# Reading an Antibody Interface: The Helical Face of an Anti-Sigma Factor Antagonist

## How the starting design sits

The target is an anti-sigma factor antagonist from Chloroflexota, possibly shown as one domain. The binder is an antibody Fv, with a heavy chain (H:) and a light chain (L:). Every structure and every outcome here is computed, not measured, so whether any of these designs really binds is unknown.

Target sequence: MEMKTRLVDKVNIIDISGRLDANTVAPVAAWLEQMTTKPGCRVLVNLSETIFVDSTGLATLVQGMKRSQQHQGEIYLCGMRRSVYMTFELTRLDKAFTIFADEEHALKAFAK

Starting design: VH: DVQLQESGPGLVKPSQSLSLTCTVTGYSISDLLPRNWIRQFPGNKLEWMGYIVLGVFTAYNPSLKSRISITRDTSKNQFFLQLNSVTTEDTATYYCAILQRGYSYWGQGTLVTVSA VL: DIVLTQSPTIMSVSPGEKVTLTCSASSSISTKYLYWYQQKPGSSPKVWIYSASNLASGVPARFSGSGSGTSYSLTISSMEAEDAASYFCLQGQSLPLTFGGGTKLELK

Residues are numbered sequentially along each chain, not by an antibody scheme. The binder covers target helices running from Ser55 to Lys66 and from Thr87 to Ala96, with Arg92 in a loop. The heavy chain supplies most of the greasy contact. H:Leu32, H:Leu33 and H:Pro34 in CDR-H1 lie near target Leu90, Thr91 and Arg92. In CDR-H2, H:Tyr51 rests on target Arg92, while H:Val53, H:Leu54, H:Val56 and H:Phe57 cover target residues from Ser55 to Met65 and Leu93 to Ala96. The light chain adds polar contacts: L:Lys32 forms a salt bridge with target Glu89, and the backbones of L:Gly92 and L:Gln93 hydrogen-bond to target Arg92 and Lys95. This design is the first baseline.

## Around target Leu90 and Arg92

Q: A mutant has histidine in place of H:Leu32 (CDR-H1), isoleucine in place of H:Leu99 (CDR-H3) and valine in place of L:Gly92 (CDR-L3). H:Leu32 lies against target Ser55, Leu90 and Thr91, H:Leu99 only grazes target Arg92, and the backbone of L:Gly92 hydrogen-bonds to Arg92. How does the mutant compare?

A: Predicted binding is far weaker, and the baseline stays. The model finds no trustworthy placement, so no new contacts can be read. Histidine is more polar than leucine and may suit target Leu90 poorly, but the three changes cannot be separated.

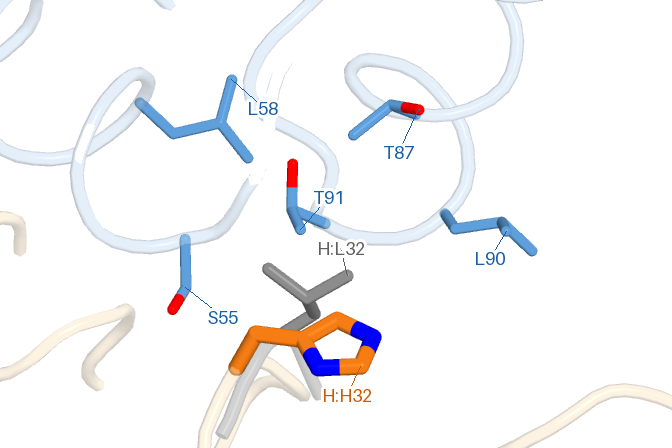
Histidine in place of H:Leu32, with the old side chain gray, the new one orange and target Ser55, Leu58, Thr87, Leu90 and Thr91 blue. In every panel, a dashed line is a polar contact in that particular model; some don't hold up in repeat predictions, and the text doesn't count them.

Q: Next comes a single change in CDR-L3, glycine in place of L:Ser94. The serine has no lasting contact with the target. What follows from removing its side chain?

A: The change is predicted to be harmless, with binding about level, and it is not carried forward. Glycine makes no lasting contact either, which fits a side chain that was contributing little.

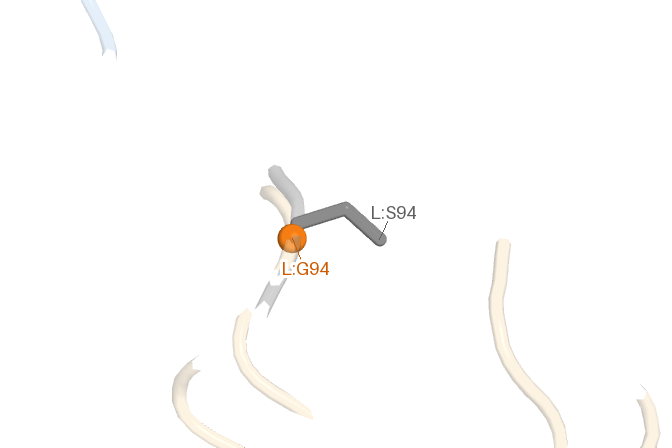
Glycine in place of L:Ser94, with no target residue close enough to be drawn.

## The first two heavy loops and their light-chain neighbor

Q: Alanine stands in place of H:Val53 in CDR-H2, where the valine sits against target Thr91 and Leu93. Does trimming this small greasy side chain matter?

A: It is predicted to be very harmful, and the baseline is kept. The complex loses its reliable modelled placement. As this is the only change, the result points to position 53 itself; alanine is probably too small to fill the valine's space.

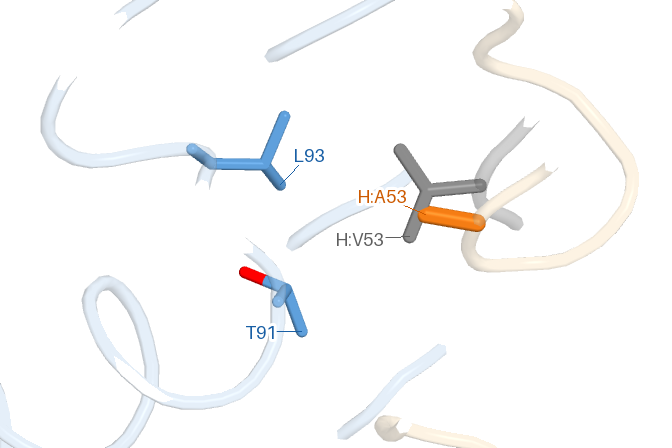
Alanine in place of H:Val53, beside target Thr91 and Leu93.

Q: In CDR-H1, asparagine takes the place of H:Ser30, which has no lasting contact with the target. Can a longer polar side chain find something to do here?

A: Predicted binding is about the same, so the baseline does not move. The asparagine just reaches target Leu90, a greasy partner that offers its polar group little.

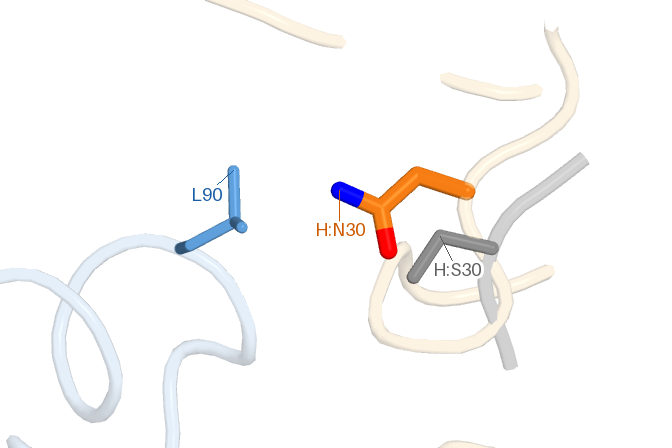
Asparagine in place of H:Ser30, near target Leu90.

Q: This mutant has lysine in place of H:Leu32 and phenylalanine in place of H:Leu33, both in CDR-H1, plus arginine in place of L:Tyr33 in CDR-L1. H:Leu32 covers target Ser55, Leu90 and Thr91, H:Leu33 covers Leu90, and L:Tyr33 lightly touches target Glu89, Asp94 and Lys95. What is the combined effect?

A: The set is predicted to be very harmful and is dropped. No dependable pose remains to show what the new residues touch. A charged lysine is likely a poor match for the greasy surface at target Leu90, though the blame cannot be divided among the changes.

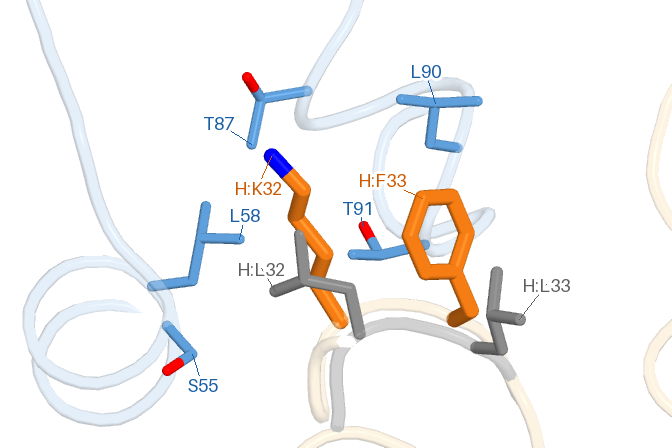
Lysine in place of H:Leu32 and phenylalanine in place of H:Leu33, with target Ser55, Leu58, Thr87, Leu90 and Thr91.

Q: Two changes fall in CDR-H2, arginine in place of H:Tyr51 and isoleucine in place of H:Val56, and one in CDR-L1, phenylalanine in place of L:Tyr33. H:Tyr51 rests on target Arg92. H:Val56 lies on target Ala59 and Val62, and its backbone hydrogen-bonds to Lys66. L:Tyr33 lightly touches target Glu89, Asp94 and Lys95. Better or worse?

A: Far weaker binding is predicted, and the baseline holds. Again the modelled pose is too uncertain to read. Arginine at H:51 would bring positive charge toward target Arg92, a plausible cause of repulsion, but the other two changes may share the cost.

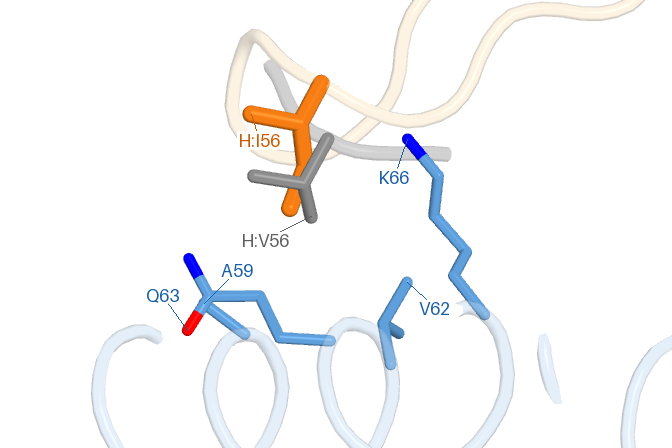
Isoleucine in place of H:Val56, with target Ala59, Val62, Gln63 and Lys66.

## From target Ser55 across to Lys95

Q: Isoleucine replaces H:Leu54 in CDR-H2, while serine replaces L:Gly92 and isoleucine replaces L:Gln93 in CDR-L3. H:Leu54 lies on target Ser55, Leu58 and Ala59; the backbones of L:Gly92 and L:Gln93 hydrogen-bond to target Arg92 and Lys95. Do these changes disturb the interface?

A: Together they are predicted to be helpful, and all three pass into the new baseline. H:Ile54 keeps the same three partners and L:Ser92 keeps its backbone bond, while L:Ile93 only skims target Lys95. These contacts do not explain the gain, nor show which change brings it.

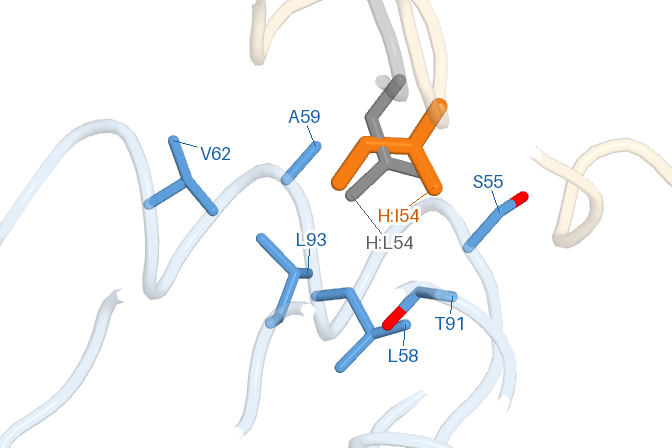
Isoleucine in place of H:Leu54, with target Ser55, Leu58, Ala59, Val62, Thr91 and Leu93.

Q: On this baseline, histidine goes in place of H:Leu32 (CDR-H1), with lysine in place of H:Tyr51 and threonine in place of H:Ile54 (both CDR-H2). H:Leu32 now meets target Thr87 as well as Ser55, Leu90 and Thr91; H:Tyr51 lies on Arg92, and H:Ile54 on Ser55, Leu58 and Ala59. What do three more polar residues do?

A: Predicted binding drops sharply, and the baseline is unchanged. The model cannot place the mutant reliably. Swapping greasy surface for polar groups probably hurts here, although no single change is isolated.

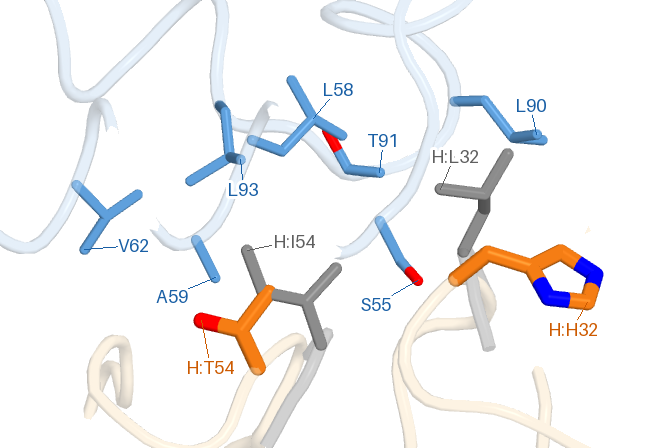
Histidine in place of H:Leu32 and threonine in place of H:Ile54, laid onto the earlier design's pose, with target Ser55, Leu58, Ala59, Val62, Leu90, Thr91 and Leu93.

Q: One change in CDR-L3 puts threonine in place of L:Pro96, which has no lasting contact with the target. Can it matter?

A: It is predicted to be very helpful, with far stronger binding, and the threonine joins the baseline. It touches nothing on the target itself. Its neighbors do more: L:Tyr33 hydrogen-bonds to target Lys95, the backbone of L:Ser94 hydrogen-bonds to Arg92, and L:Leu95 rests on Lys95. The benefit may therefore be indirect.

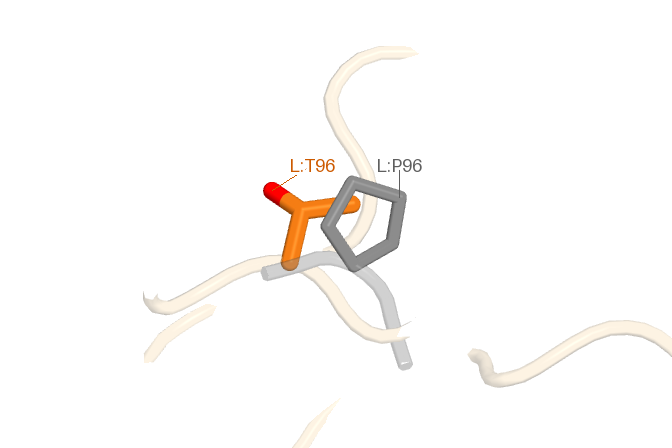
Threonine in place of L:Pro96, with no target residue close enough to be drawn.

## Both chains around target Thr91 to Lys95

Q: Threonine replaces H:Pro34 (CDR-H1), valine replaces L:Tyr33 (CDR-L1) and tryptophan replaces L:Ser94 (CDR-L3). H:Pro34 touches target Thr91, L:Tyr33 both lies on and hydrogen-bonds to Lys95, and the backbone of L:Ser94 hydrogen-bonds to Arg92. Is the bulk of tryptophan welcome?

A: The combination is predicted to be very harmful, and the baseline remains. The binder shifts on the target, and none of the three new residues makes a lasting contact. H:Leu32, H:Leu33 and H:Val53 also lose partners. Tryptophan's size may be hard to fit, but the changes come as a set.

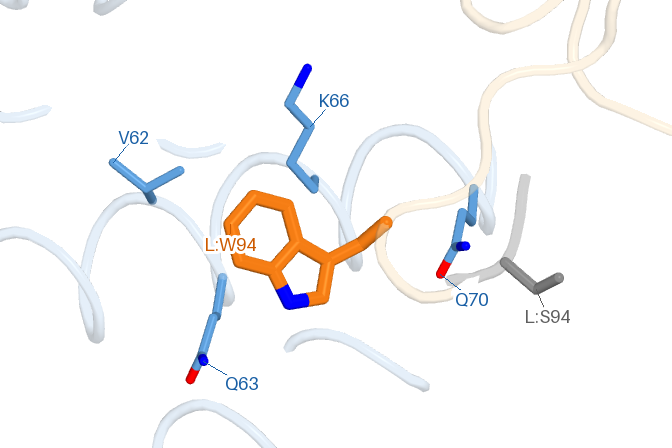
Tryptophan in place of L:Ser94, with the old binder laid onto the new pose and target Val62, Gln63, Lys66 and Gln70 drawn.

Q: Aspartate stands in place of H:Tyr51 (CDR-H2), lysine in place of L:Tyr33 (CDR-L1) and serine in place of L:Leu97 (CDR-L3). The side chain of H:Tyr51 now hydrogen-bonds to the backbone of target Thr91, L:Tyr33 holds target Lys95, and L:Leu97 lightly touches Arg92. Can a negative charge near Arg92 pay its way?

A: Not in this company: predicted binding is far weaker, and the baseline stays. The aspartate does form a salt bridge with target Arg92, but L:Lys32 loses its own with Glu89, and the backbone bond from L:Ser92 goes too. L:Lys33 hardly meets target Lys95, perhaps because like charges repel.

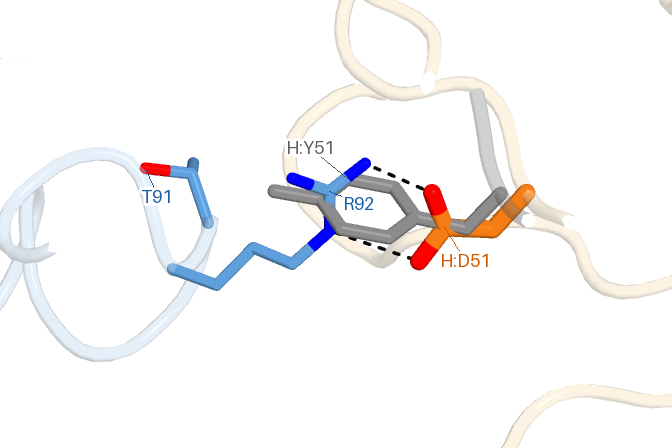
Aspartate in place of H:Tyr51, with target Thr91 and Arg92.

Q: Proline replaces H:Leu32 and isoleucine replaces H:Leu33 in CDR-H1, and phenylalanine replaces L:Leu95 in CDR-L3. H:Leu32 covers target Ser55, Thr87, Leu90 and Thr91, H:Leu33 covers Leu90, and L:Leu95 covers Lys95 and Ala96. All three newcomers are greasy; is that enough?

A: It is not, by a wide margin in the prediction, and the baseline is kept. Each new residue makes only faint contact, and H:Val53 and H:Ile54 lose partners as well, while L:Leu97 gains Arg92. Side-chain size and shape seem to matter beyond greasiness, though the shares are unknown.

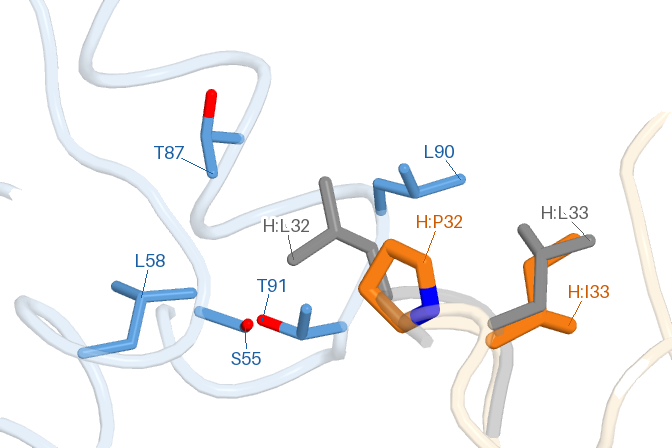
Proline in place of H:Leu32 and isoleucine in place of H:Leu33, with target Ser55, Leu58, Thr87, Leu90 and Thr91.

## The heavy chain's greasy core

Q: Aspartate replaces H:Leu33 and glycine replaces H:Pro34 in CDR-H1, and asparagine replaces H:Val56 in CDR-H2. H:Leu33 lies on target Leu90 and H:Pro34 on Thr91; H:Val56 covers Ala59 and Val62, with its backbone bonded to Lys66. What is left after these changes?

A: Very little at these positions. The mutant is predicted to be very harmful and is set aside. None of the three new residues keeps a lasting contact, and H:Leu32 loses target Leu90. Charge and polarity likely sit badly on this greasy patch, but the changes are not separated.

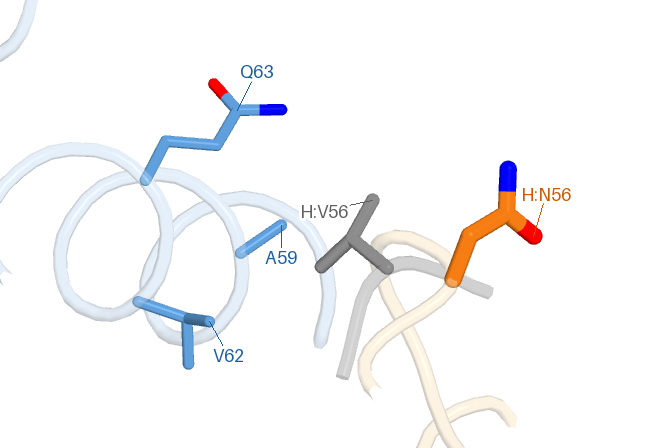
Asparagine in place of H:Val56, with target Ala59, Val62 and Gln63.

Q: Methionine replaces H:Tyr51 and threonine replaces H:Val56 in CDR-H2, with phenylalanine in place of L:Tyr33 in CDR-L1. H:Tyr51 hydrogen-bonds to the backbone of target Thr91, H:Val56 covers Ala59 and Val62 and has a backbone bond to Lys66, and L:Tyr33 holds Lys95. Are these gentler swaps tolerated?

A: Predicted binding is weaker, plainly so, and the baseline stays. Methionine lies on target Arg92, H:Thr56 keeps only the backbone bond, and L:Phe33 still covers Lys95 without its hydrogen bond. Both lost tyrosine hydroxyls may contribute, as may the lost greasy contact at H:56.

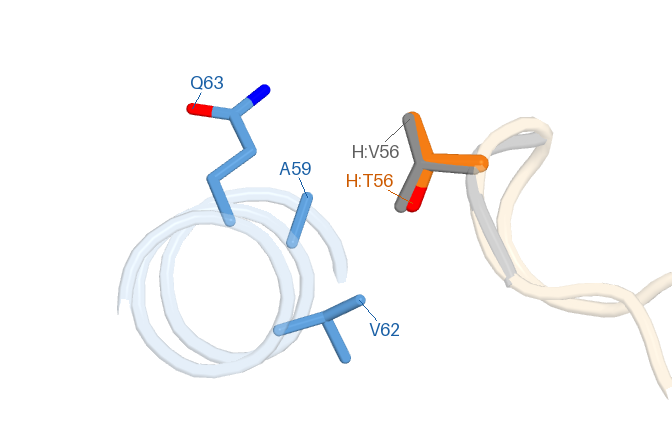
Threonine in place of H:Val56, with target Ala59, Val62 and Gln63.

Q: A single change puts valine in place of H:Phe57 in CDR-H2. The phenylalanine spans target Val62, Met65, Leu93 and Ala96. Will a smaller greasy side chain do?

A: The swap is predicted to be very harmful, and the baseline is untouched. Valine reaches only target Val62 and Leu93, and H:Leu32, H:Val53 and H:Val56 each lose a partner. New contacts to Arg92 from H:Pro34 and H:Tyr51 do not make up for this. Valine is probably too small for the job.

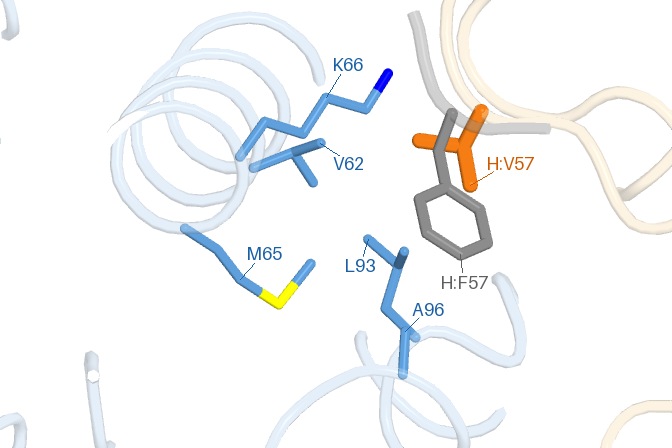
Valine in place of H:Phe57, with target Val62, Met65, Lys66, Leu93 and Ala96.

Q: Alanine replaces H:Leu32 (CDR-H1), leucine replaces H:Phe57 (CDR-H2) and arginine replaces H:Gln100 (CDR-H3). H:Leu32 covers target Ser55, Thr87, Leu90 and Thr91, H:Phe57 spans Val62, Met65, Leu93 and Ala96, and H:Gln100 grazes Leu90. How much does the interface give up?

A: A great deal: far weaker binding is predicted, and the baseline survives. Alanine leaves only traces of contact, leucine keeps Met65 alone, and arginine finds no lasting partner. Lost greasy surface is the likely theme, with the shares unresolved.

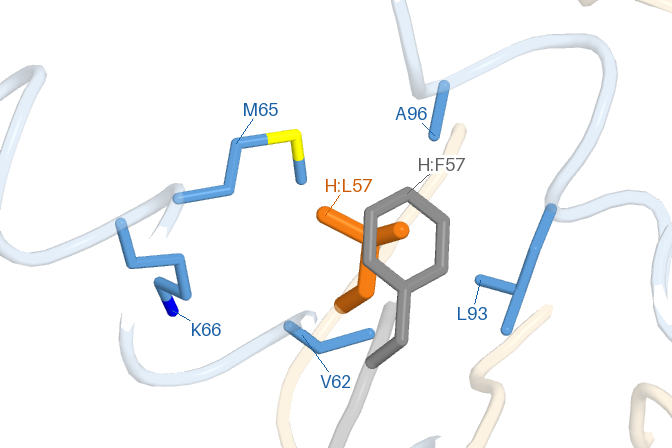
Leucine in place of H:Phe57, with target Val62, Met65, Lys66, Leu93 and Ala96.

## The light-chain backbone at target Arg92

Q: Alanine replaces L:Ser92 in CDR-L3, where the serine's backbone hydrogen-bonds to target Arg92. Is the hydroxyl needed?

A: Apparently not; the change is predicted to be harmless, and the baseline keeps its serine. The alanine's backbone makes the same bond, which does not depend on the side chain's polarity.

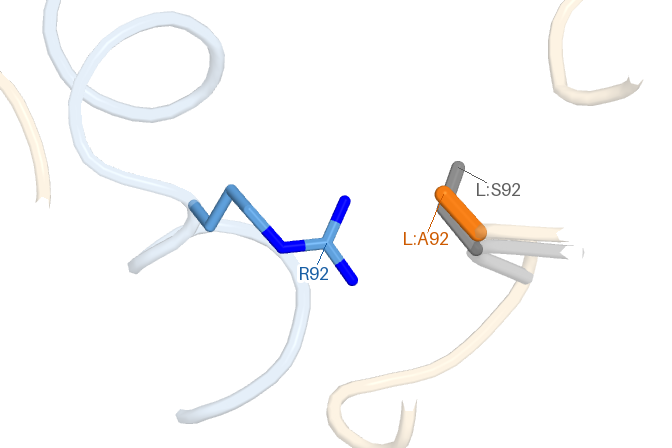
Alanine in place of L:Ser92, with target Arg92.

## The design that stands

The best design is the baseline with isoleucine at H:54, serine at L:92, isoleucine at L:93 and threonine at L:96. Its predicted binding is far stronger than the starting design's.

Final design: VH: DVQLQESGPGLVKPSQSLSLTCTVTGYSISDLLPRNWIRQFPGNKLEWMGYIVIGVFTAYNPSLKSRISITRDTSKNQFFLQLNSVTTEDTATYYCAILQRGYSYWGQGTLVTVSA VL: DIVLTQSPTIMSVSPGEKVTLTCSASSSISTKYLYWYQQKPGSSPKVWIYSASNLASGVPARFSGSGSGTSYSLTISSMEAEDAASYFCLQSISLTLTFGGGTKLELK

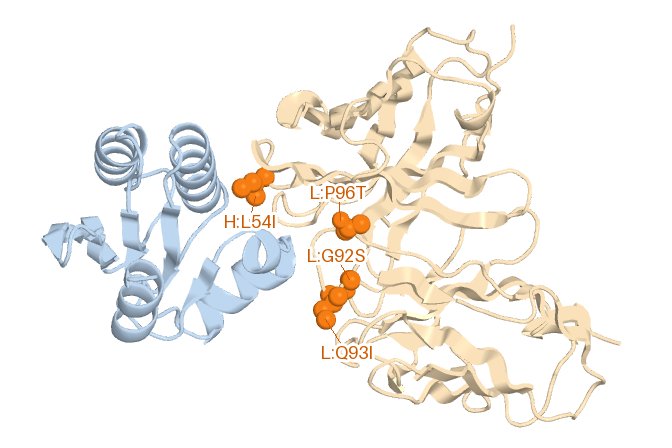
The whole final complex, with the target pale blue, the binder pale orange and the side chains that differ from the start shown as orange spheres.

## What this target wants from a binder

The predictions favor a greasy heavy-chain surface against the target's helices. The clearest evidence is at H:53 and H:57, where single changes isolate the effect: valine is favored over alanine beside target Thr91 and Leu93, and phenylalanine over valine across Val62, Met65, Leu93 and Ala96.

Leucine is favored at H:32 and H:33, proline at H:34 and valine at H:56, but every alternative there was tried in company, so those lessons are less certain. H:54 accepts isoleucine within a helpful set, while threonine appears only in a harmful one. Tyrosine is favored at H:51, where it bonds to the backbone of target Thr91; arginine, lysine, aspartate and methionine all appear in weaker combinations.

On the light chain, L:Lys32 suits target Glu89 by charge, though it was never varied. Tyrosine at L:33 offers both contact and a hydrogen bond to target Lys95, and no set that replaces it does well. At L:92 the backbone bond to Arg92 matters more than the choice between serine and alanine. Threonine is strongly favored over proline at L:96, for reasons the contacts only hint at.

What the predictions advise against is shrinking the greasy side chains at H:53 and H:57 and, more tentatively, placing charge or polarity at H:32, H:33 and H:56, or bulk at L:94.